A nanobody interface with a Thermus YbjN domain protein

This site on the YbjN domain-containing protein from Thermus poses a mixed chemical problem. Leucine, isoleucine and methionine lie among acidic and basic side chains, so a binder must cover nonpolar surface without stranding charges away from water.

Target sequence: MLSMQKVVQDLSAFVKSQGWTIRLQKVDEDGDGIVAFSPKDGFNLTLMVSPEQDGLFFYILGGAYSSKEFAGLSLEALALAVTSKIKAAKCFTDNDGDLHFRIEGFTHDPATLPPILPRLVKVLDDATDIAAAFRLFRGLLGR

Starting nanobody: QVQLVESGGGLVQPGRSLRLSCAASGYTISYGYLAWYRQAPGKQRELVASIFPRGSTEYADSVKGRFTISRDNGKNTVYLQMNSLKPEDTAVYYCNVNGSEYWGQGTQVTVSS

Computed backbone of the complex, before any changes:
């Protein structure tokens, strides 16, 4: 039987072993789990895990980037371009027009998730750098 | 960046009701663990109610049966319906997403005869 308390406990222990800060860990009555953590100051991530019939579904995301930071660009075109250039992550816009990055996946063995977490964190960190580069490029052009 | 704006507080008599709202931007609340906390003067901030993405809820024992957390994903807004208010519910109420360290100003609820 998959114990979501154990899954979340193991994920949290792995996060701590990386020197990353835990902000919150919880499991609800349906077995949905959250580990909110910060690999570094100002870089806040949320890992959600849910039991599936044959394993685990997870998603991991950070905050959104305001549409104001990309004025003059097609955010849909940017999202598509970024999605085409990064591994594993989706880039999309929300109803407010803000830009998001999210990684989603399935595994039939929850023990496989902690070892890949540093790679997933790096993907999201790289996506943040890509977004920051576009903002800076826009600012330089606006001079 | 995530921004949360609480509203709907006020001064009310015991037994009355209030509905608090928390408007979110920079985060799609349907993917998040959403919570209301409160902090009375001289006390630590405490969890009042929370809701997971698939709809399960948790409540502090002191508010069970009186308070209801809910959300409107279309408006990206979290609510706290507070019924049968008591003087001990007096506090500043804050909403939070995913255990964020970012806290707004909150909304003051004062229950006094």

Every structure and effect on binding described here comes from computation, not experiment. Numbering runs sequentially along each chain and follows no antibody convention. Each mutant is built on and compared with the template, the best design at that point.

Mutant 1. Binder tyrosine 33 to serine alters a CDR1 residue resting against target Leu24, Lys26 and Ile34. The resulting complex is likely far looser than the template's. No reliable binding arrangement emerges, probably because serine cannot cover the surface that the ring does.

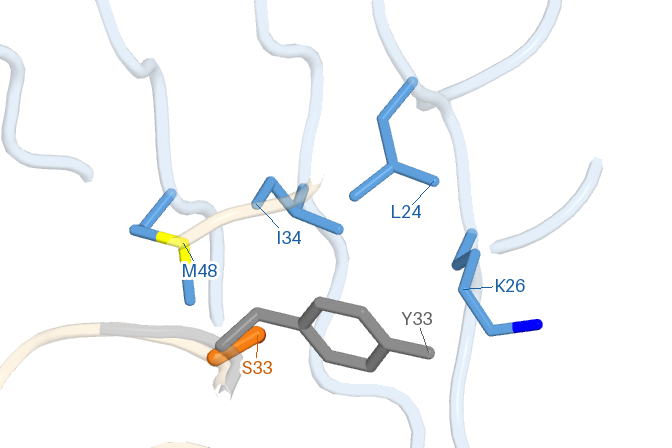
Tyrosine 33 to serine, overlaid on the template's pose, with the old side chain gray, the new orange, and target Leu24, Lys26, Ile34 and Met48 blue. Dashes in these pictures mark polar contacts in a single prediction; the text goes by what most predictions agree on, which may be fewer bonds.

Mutant 2. Glutamate 101 to lysine reverses a charge in the binder's CDR3 that only grazes target Arg23. Following this substitution, the target is predicted to be bound worse. Lysine finds no lasting partner, and the arginine may repel it.

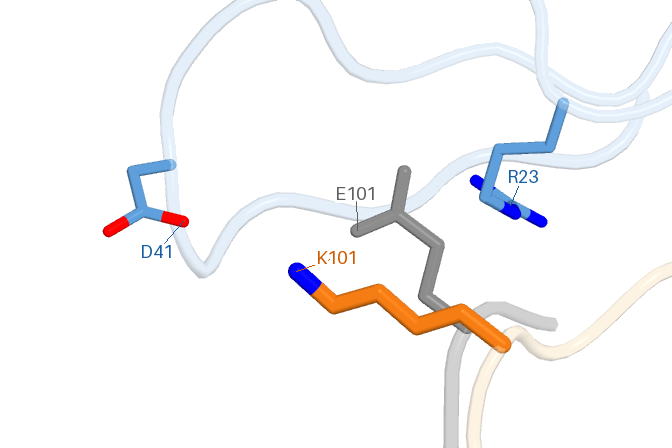
Glutamate 101 to lysine, with target Arg23 and Asp41.

Mutant 3. Serine 100 to arginine enlarges the adjacent binder residue, also in faint contact with target Arg23. Computed binding comes out weaker than for the template. The arginine merely brushes target Arg23, Asn44, Gly62 and Gly63, apparently adding bulk and like charge for little return.

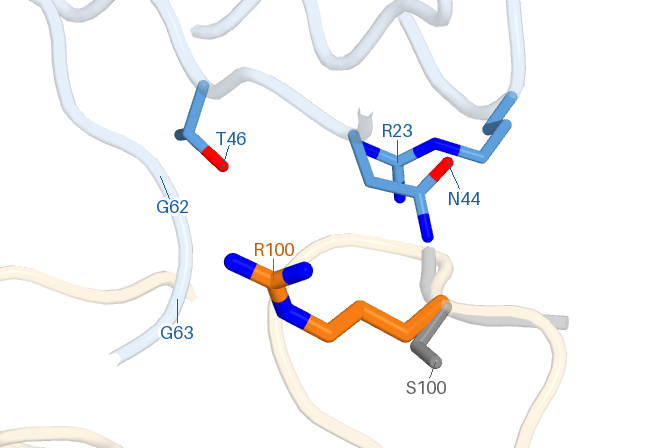
Serine 100 to arginine, with target Arg23, Asn44, Gly62 and Gly63.

Mutant 4. Binder glutamate 101 to serine removes the acid that skims target Arg23. This likely disfavors complex formation. Serine just reaches target Asn44. Since neutral and positive replacements both lose ground, the negative charge itself probably helps.

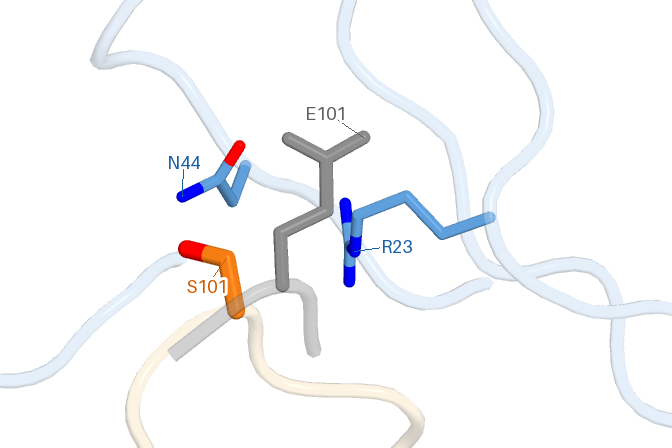
Glutamate 101 to serine, with target Arg23 and Asn44.

Mutant 5. Binder glycine 26 to lysine adds a side chain where the CDR1 backbone hydrogen-bonds to that of target Ala64. The complex is likely tighter, and this mutant becomes the template. Lysine forms a salt bridge with target Asp98, while binder Tyr31 gains contact with target Leu61. Together these plausibly outweigh the former backbone bond.

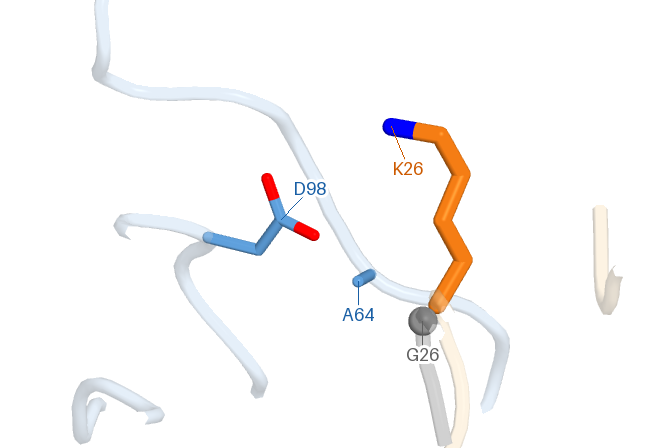
Glycine 26 to lysine, with target Ala64 and Asp98.

Mutant 6. Phenylalanine 52 to leucine accompanies asparagine 98 to methionine. The binder's CDR2 ring lies against target Lys26, Asp28, Asp32 and Ile34; its CDR3 asparagine contacts target Ile34 and hydrogen-bonds to Thr46. After these substitutions, the target is expected to be bound far worse. The binder cannot be placed with confidence. Lost aromatic surface, a lost hydrogen bond or both could be responsible.

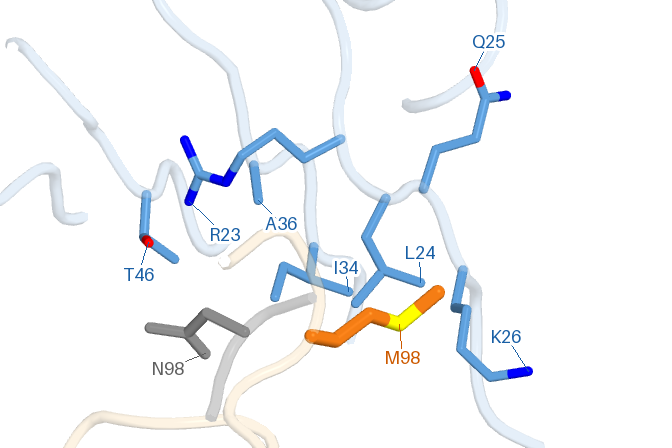
Asparagine 98 to methionine, overlaid on the template's pose, with target Arg23, Ile34 and Thr46.

Mutant 7. Binder proline 53 to asparagine changes a CDR2 residue seated on target Met48. Modelled binding comes out weaker. Asparagine keeps that contact and adds a hydrogen bond to target Tyr59, so the contacts do not explain the loss. Proline's rigidity may help shape the loop.

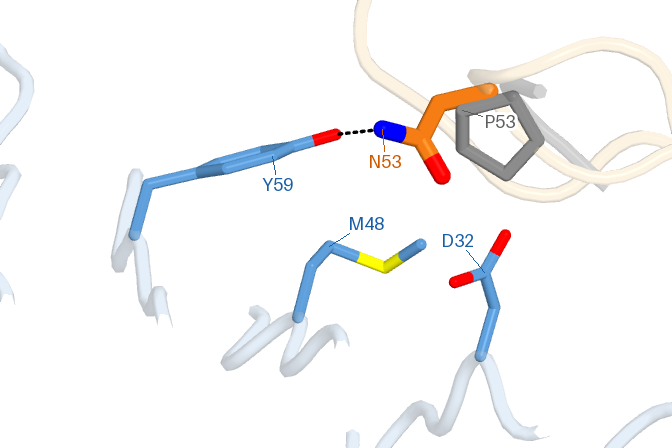
Proline 53 to asparagine, with target Asp32, Met48 and Tyr59.

Mutant 8. Lysine 26 to glycine and threonine 28 to serine alter the binder's CDR1, where lysine pairs with target Asp98 and threonine grazes target His100. The combination likely disfavors complex formation. Glycine only skims target Ala64 and Asp98, and serine meets target Asp94. Binder Tyr31 loses packing against target Tyr59 and its hydrogen bond to Arg102, while binder Phe52 leaves target Lys26. Undoing the lysine's earlier gain probably contributes.

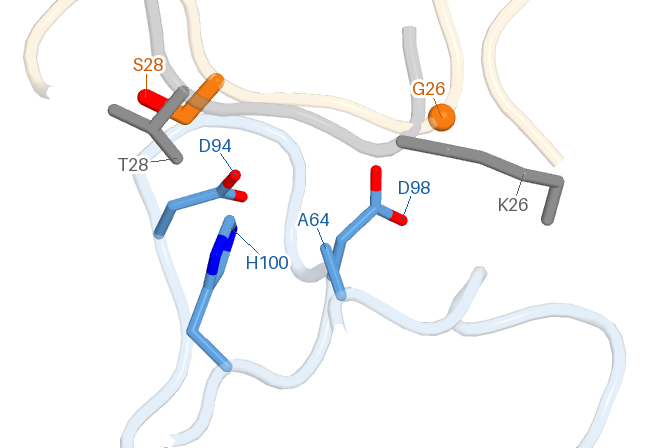
Lysine 26 to glycine and threonine 28 to serine, with target Ala64, Asp94, Asp98 and His100.

Mutant 9. Binder threonine 28 to alanine joins serine 56 to leucine. The threonine brushes target His100, and the CDR2 serine hydrogen-bonds to target Asp28. The complex is likely much looser. Alanine lightly contacts target Asp94 and His100, while leucine lies against target Asp28 and Glu29. Trading a hydroxyl for hydrocarbon beside acids is a plausible cost, though neither substitution is tested alone.

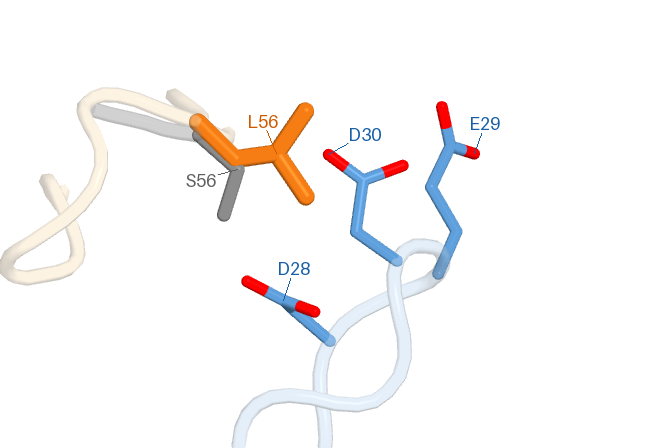
Serine 56 to leucine, with target Asp28, Glu29 and Asp30.

Mutant 10. Binder tyrosine 102 to aspartate replaces a CDR3 ring in marginal contact with target Asn44. The target is predicted to be bound about as well as before, and the template stays. Aspartate makes no persistent contact, suggesting that this position contributes little.

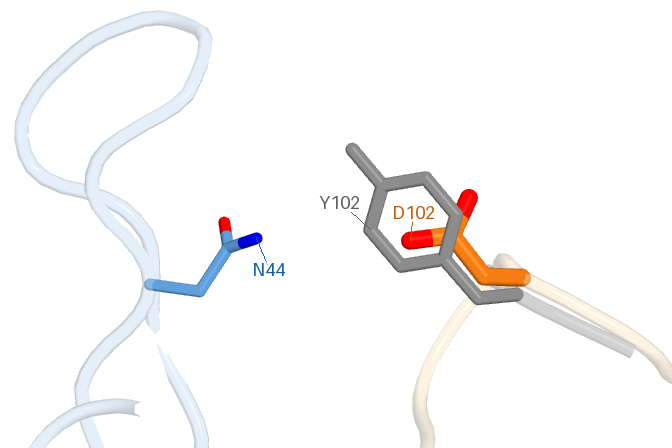
Tyrosine 102 to aspartate, with target Asn44.

Mutant 11. Binder phenylalanine 52 to leucine now comes with glutamate 101 to leucine. The ring covers target Lys26, Asp28, Asp32 and Ile34; in this template, the glutamate forms a salt bridge with target Arg23 and a hydrogen bond with Asn44. The pair likely disfavors complex formation strongly. No dependable arrangement results. Both mutants carrying binder Leu52 fare badly, but neither isolates it, and losing the acid probably also hurts.

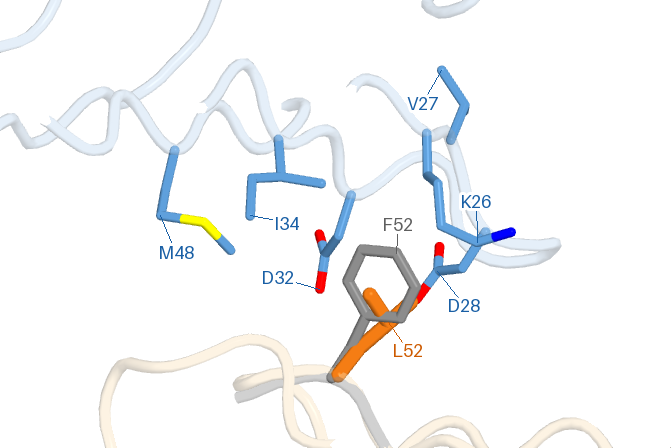
Phenylalanine 52 to leucine, overlaid on the template's pose, with target Lys26, Asp28, Asp32 and Ile34.

Mutant 12. Binder arginine 54 to histidine changes the CDR2 salt-bridge partner of target Asp32. Following this substitution, the target is expected to be bound worse. Histidine keeps the contact without the bridge, and binder Tyr31 loses packing against target Tyr59. A shorter, mostly neutral side chain presumably complements the acid less well.

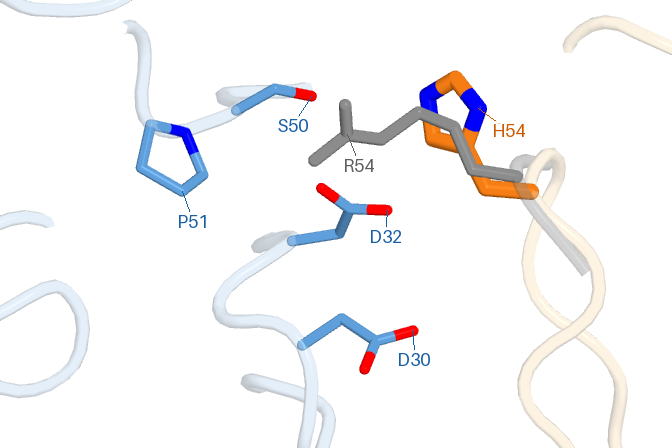
Arginine 54 to histidine, with target Asp30, Asp32, Ser50 and Pro51.

Mutant 13. Binder threonine 28 to alanine accompanies asparagine 98 to aspartate. The threonine grazes target His100; the asparagine contacts target Ile34 and hydrogen-bonds to Thr46. Predicted binding comes out stronger, and both substitutions enter the template. Alanine still grazes the histidine, while aspartate keeps the asparagine's contacts and makes a backbone hydrogen bond with target Arg23. Binder Lys26 gains a backbone hydrogen bond with target Asp98, and binder Phe52 reaches target Met48. Negative charge near the arginine may help, but the credit cannot be divided.

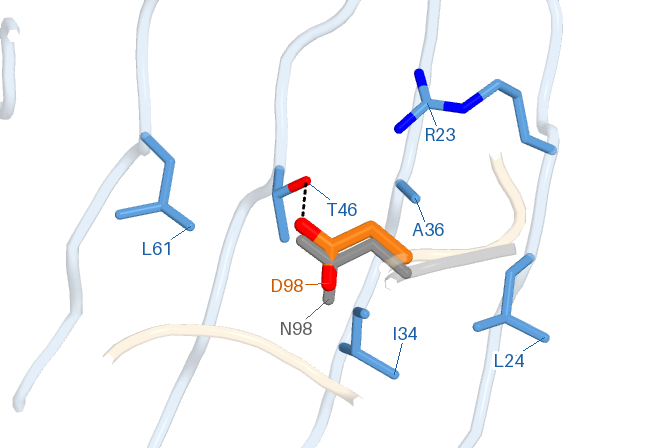
Asparagine 98 to aspartate, with target Arg23, Ile34 and Thr46.

Mutant 14. Tyrosine 27 to isoleucine and serine 56 to arginine replace binder residues resting on target Leu61 and Asp28, respectively. The complex is likely far looser. Isoleucine has no stable contact, while arginine forms salt bridges with target Glu29 and Asp30, and binder Arg54 gains a hydrogen bond to target Ser50. However, binder Tyr31 leaves target Leu61, and binder Phe52 leaves target Asp32 and Gly33. The new polar bonds apparently cannot repay the lost packing.

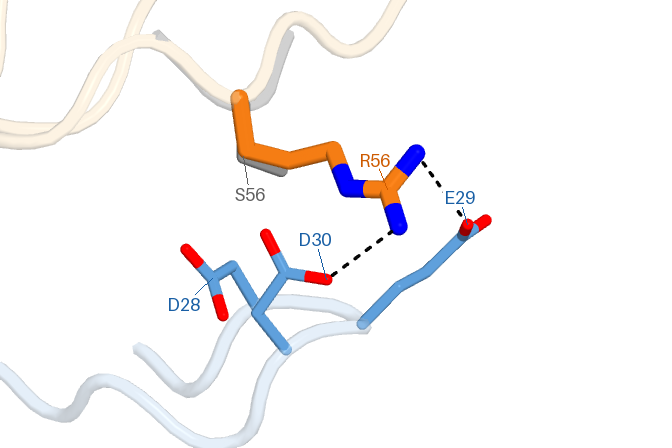
Serine 56 to arginine, with target Asp28, Glu29 and Asp30.

Mutant 15. Binder glycine 32 to arginine joins tyrosine 33 to threonine. The glycine skims target Leu61, and the tyrosine spans target Leu24, Lys26 and Ile34. Afterward, the target is predicted to be bound far worse. Arginine meets target Leu61 and hydrogen-bonds to the Gly62 backbone, but threonine retains only target Leu24. The binder shifts, losing its Tyr27 contact with target Leu61 and backbone hydrogen bonds with target Asp98 and Tyr59. Losing the ring is probably costly, as in mutant 1, and arginine's bulk may contribute.

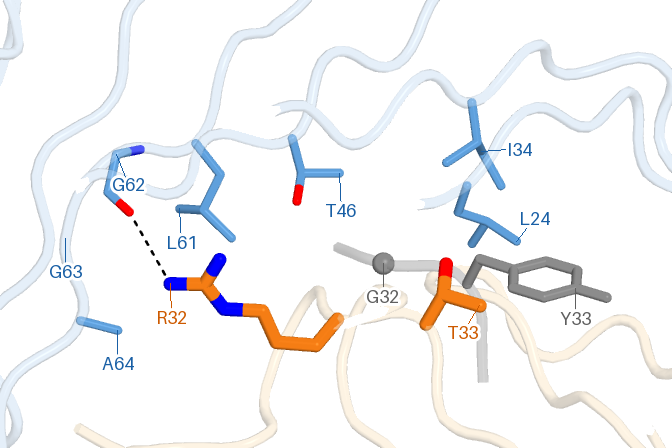
Glycine 32 to arginine and tyrosine 33 to threonine, with target Leu24, Ile34, Leu61 and Gly62.

Mutant 16. Binder tyrosine 31 to glutamine comes with glycine 99 to methionine. The tyrosine lies against target Tyr59, Leu61 and Arg102, hydrogen-bonding with the first and last; the glycine brushes target Arg23 and Leu24. Together they likely disfavor complex formation greatly. No trustworthy placement emerges, perhaps through loss of the ring, crowding by methionine or both.

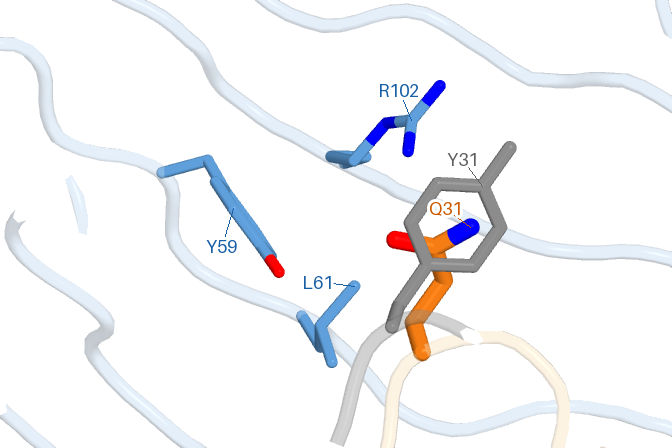
Tyrosine 31 to glutamine, overlaid on the template's pose, with target Tyr59, Leu61 and Arg102.

The best design is mutant 13, carrying glycine 26 to lysine, threonine 28 to alanine and asparagine 98 to aspartate. It is predicted to bind far better than the starting nanobody, with a confidently modelled interface.

Final sequence: QVQLVESGGGLVQPGRSLRLSCAASKYAISYGYLAWYRQAPGKQRELVASIFPRGSTEYADSVKGRFTISRDNGKNTVYLQMNSLKPEDTAVYYCNVDGSEYWGQGTQVTVSS

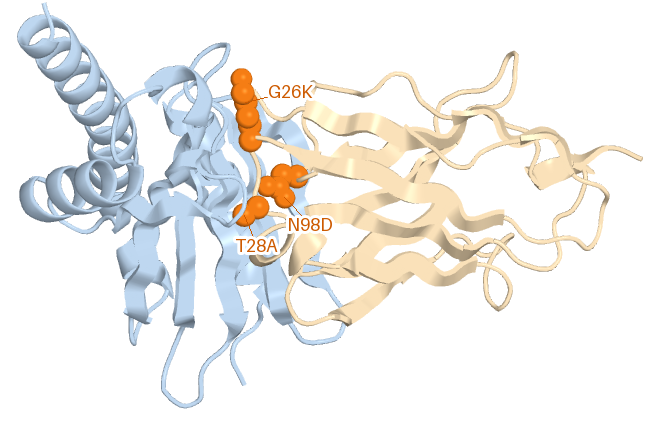
The final complex, with the target pale blue, the binder pale orange and side chains that differ from the start as orange spheres.

The predictions favor an aromatic core: binder Tyr27 and Tyr31 around target Leu61, and binder Tyr33 and Phe52 over target Lys26 and Ile34. Of these, only Tyr33 is tested alone. Beside them, binder Pro53 is preferred to asparagine against target Met48.

Around that core, they favor matched charges. Binder Arg54 pairs with target Asp32, the untested binder Glu58 pairs with target Lys26, and binder Asp98 and Glu101 supply acids near target Arg23 while hydrogen-bonding to target Thr46 and Asn44, respectively. Lysine is preferred to glycine at binder position 26, although the final model shows contact with target Ser66 and a backbone hydrogen bond with target Asp98 instead of the earlier salt bridge.

Binder position 102 appears to tolerate change. The predictions argue against positive charge at binder positions 100 and 101, against shrinking the core aromatics even when new polar bonds form elsewhere, and, less certainly, against bulky replacements for binder Ser56.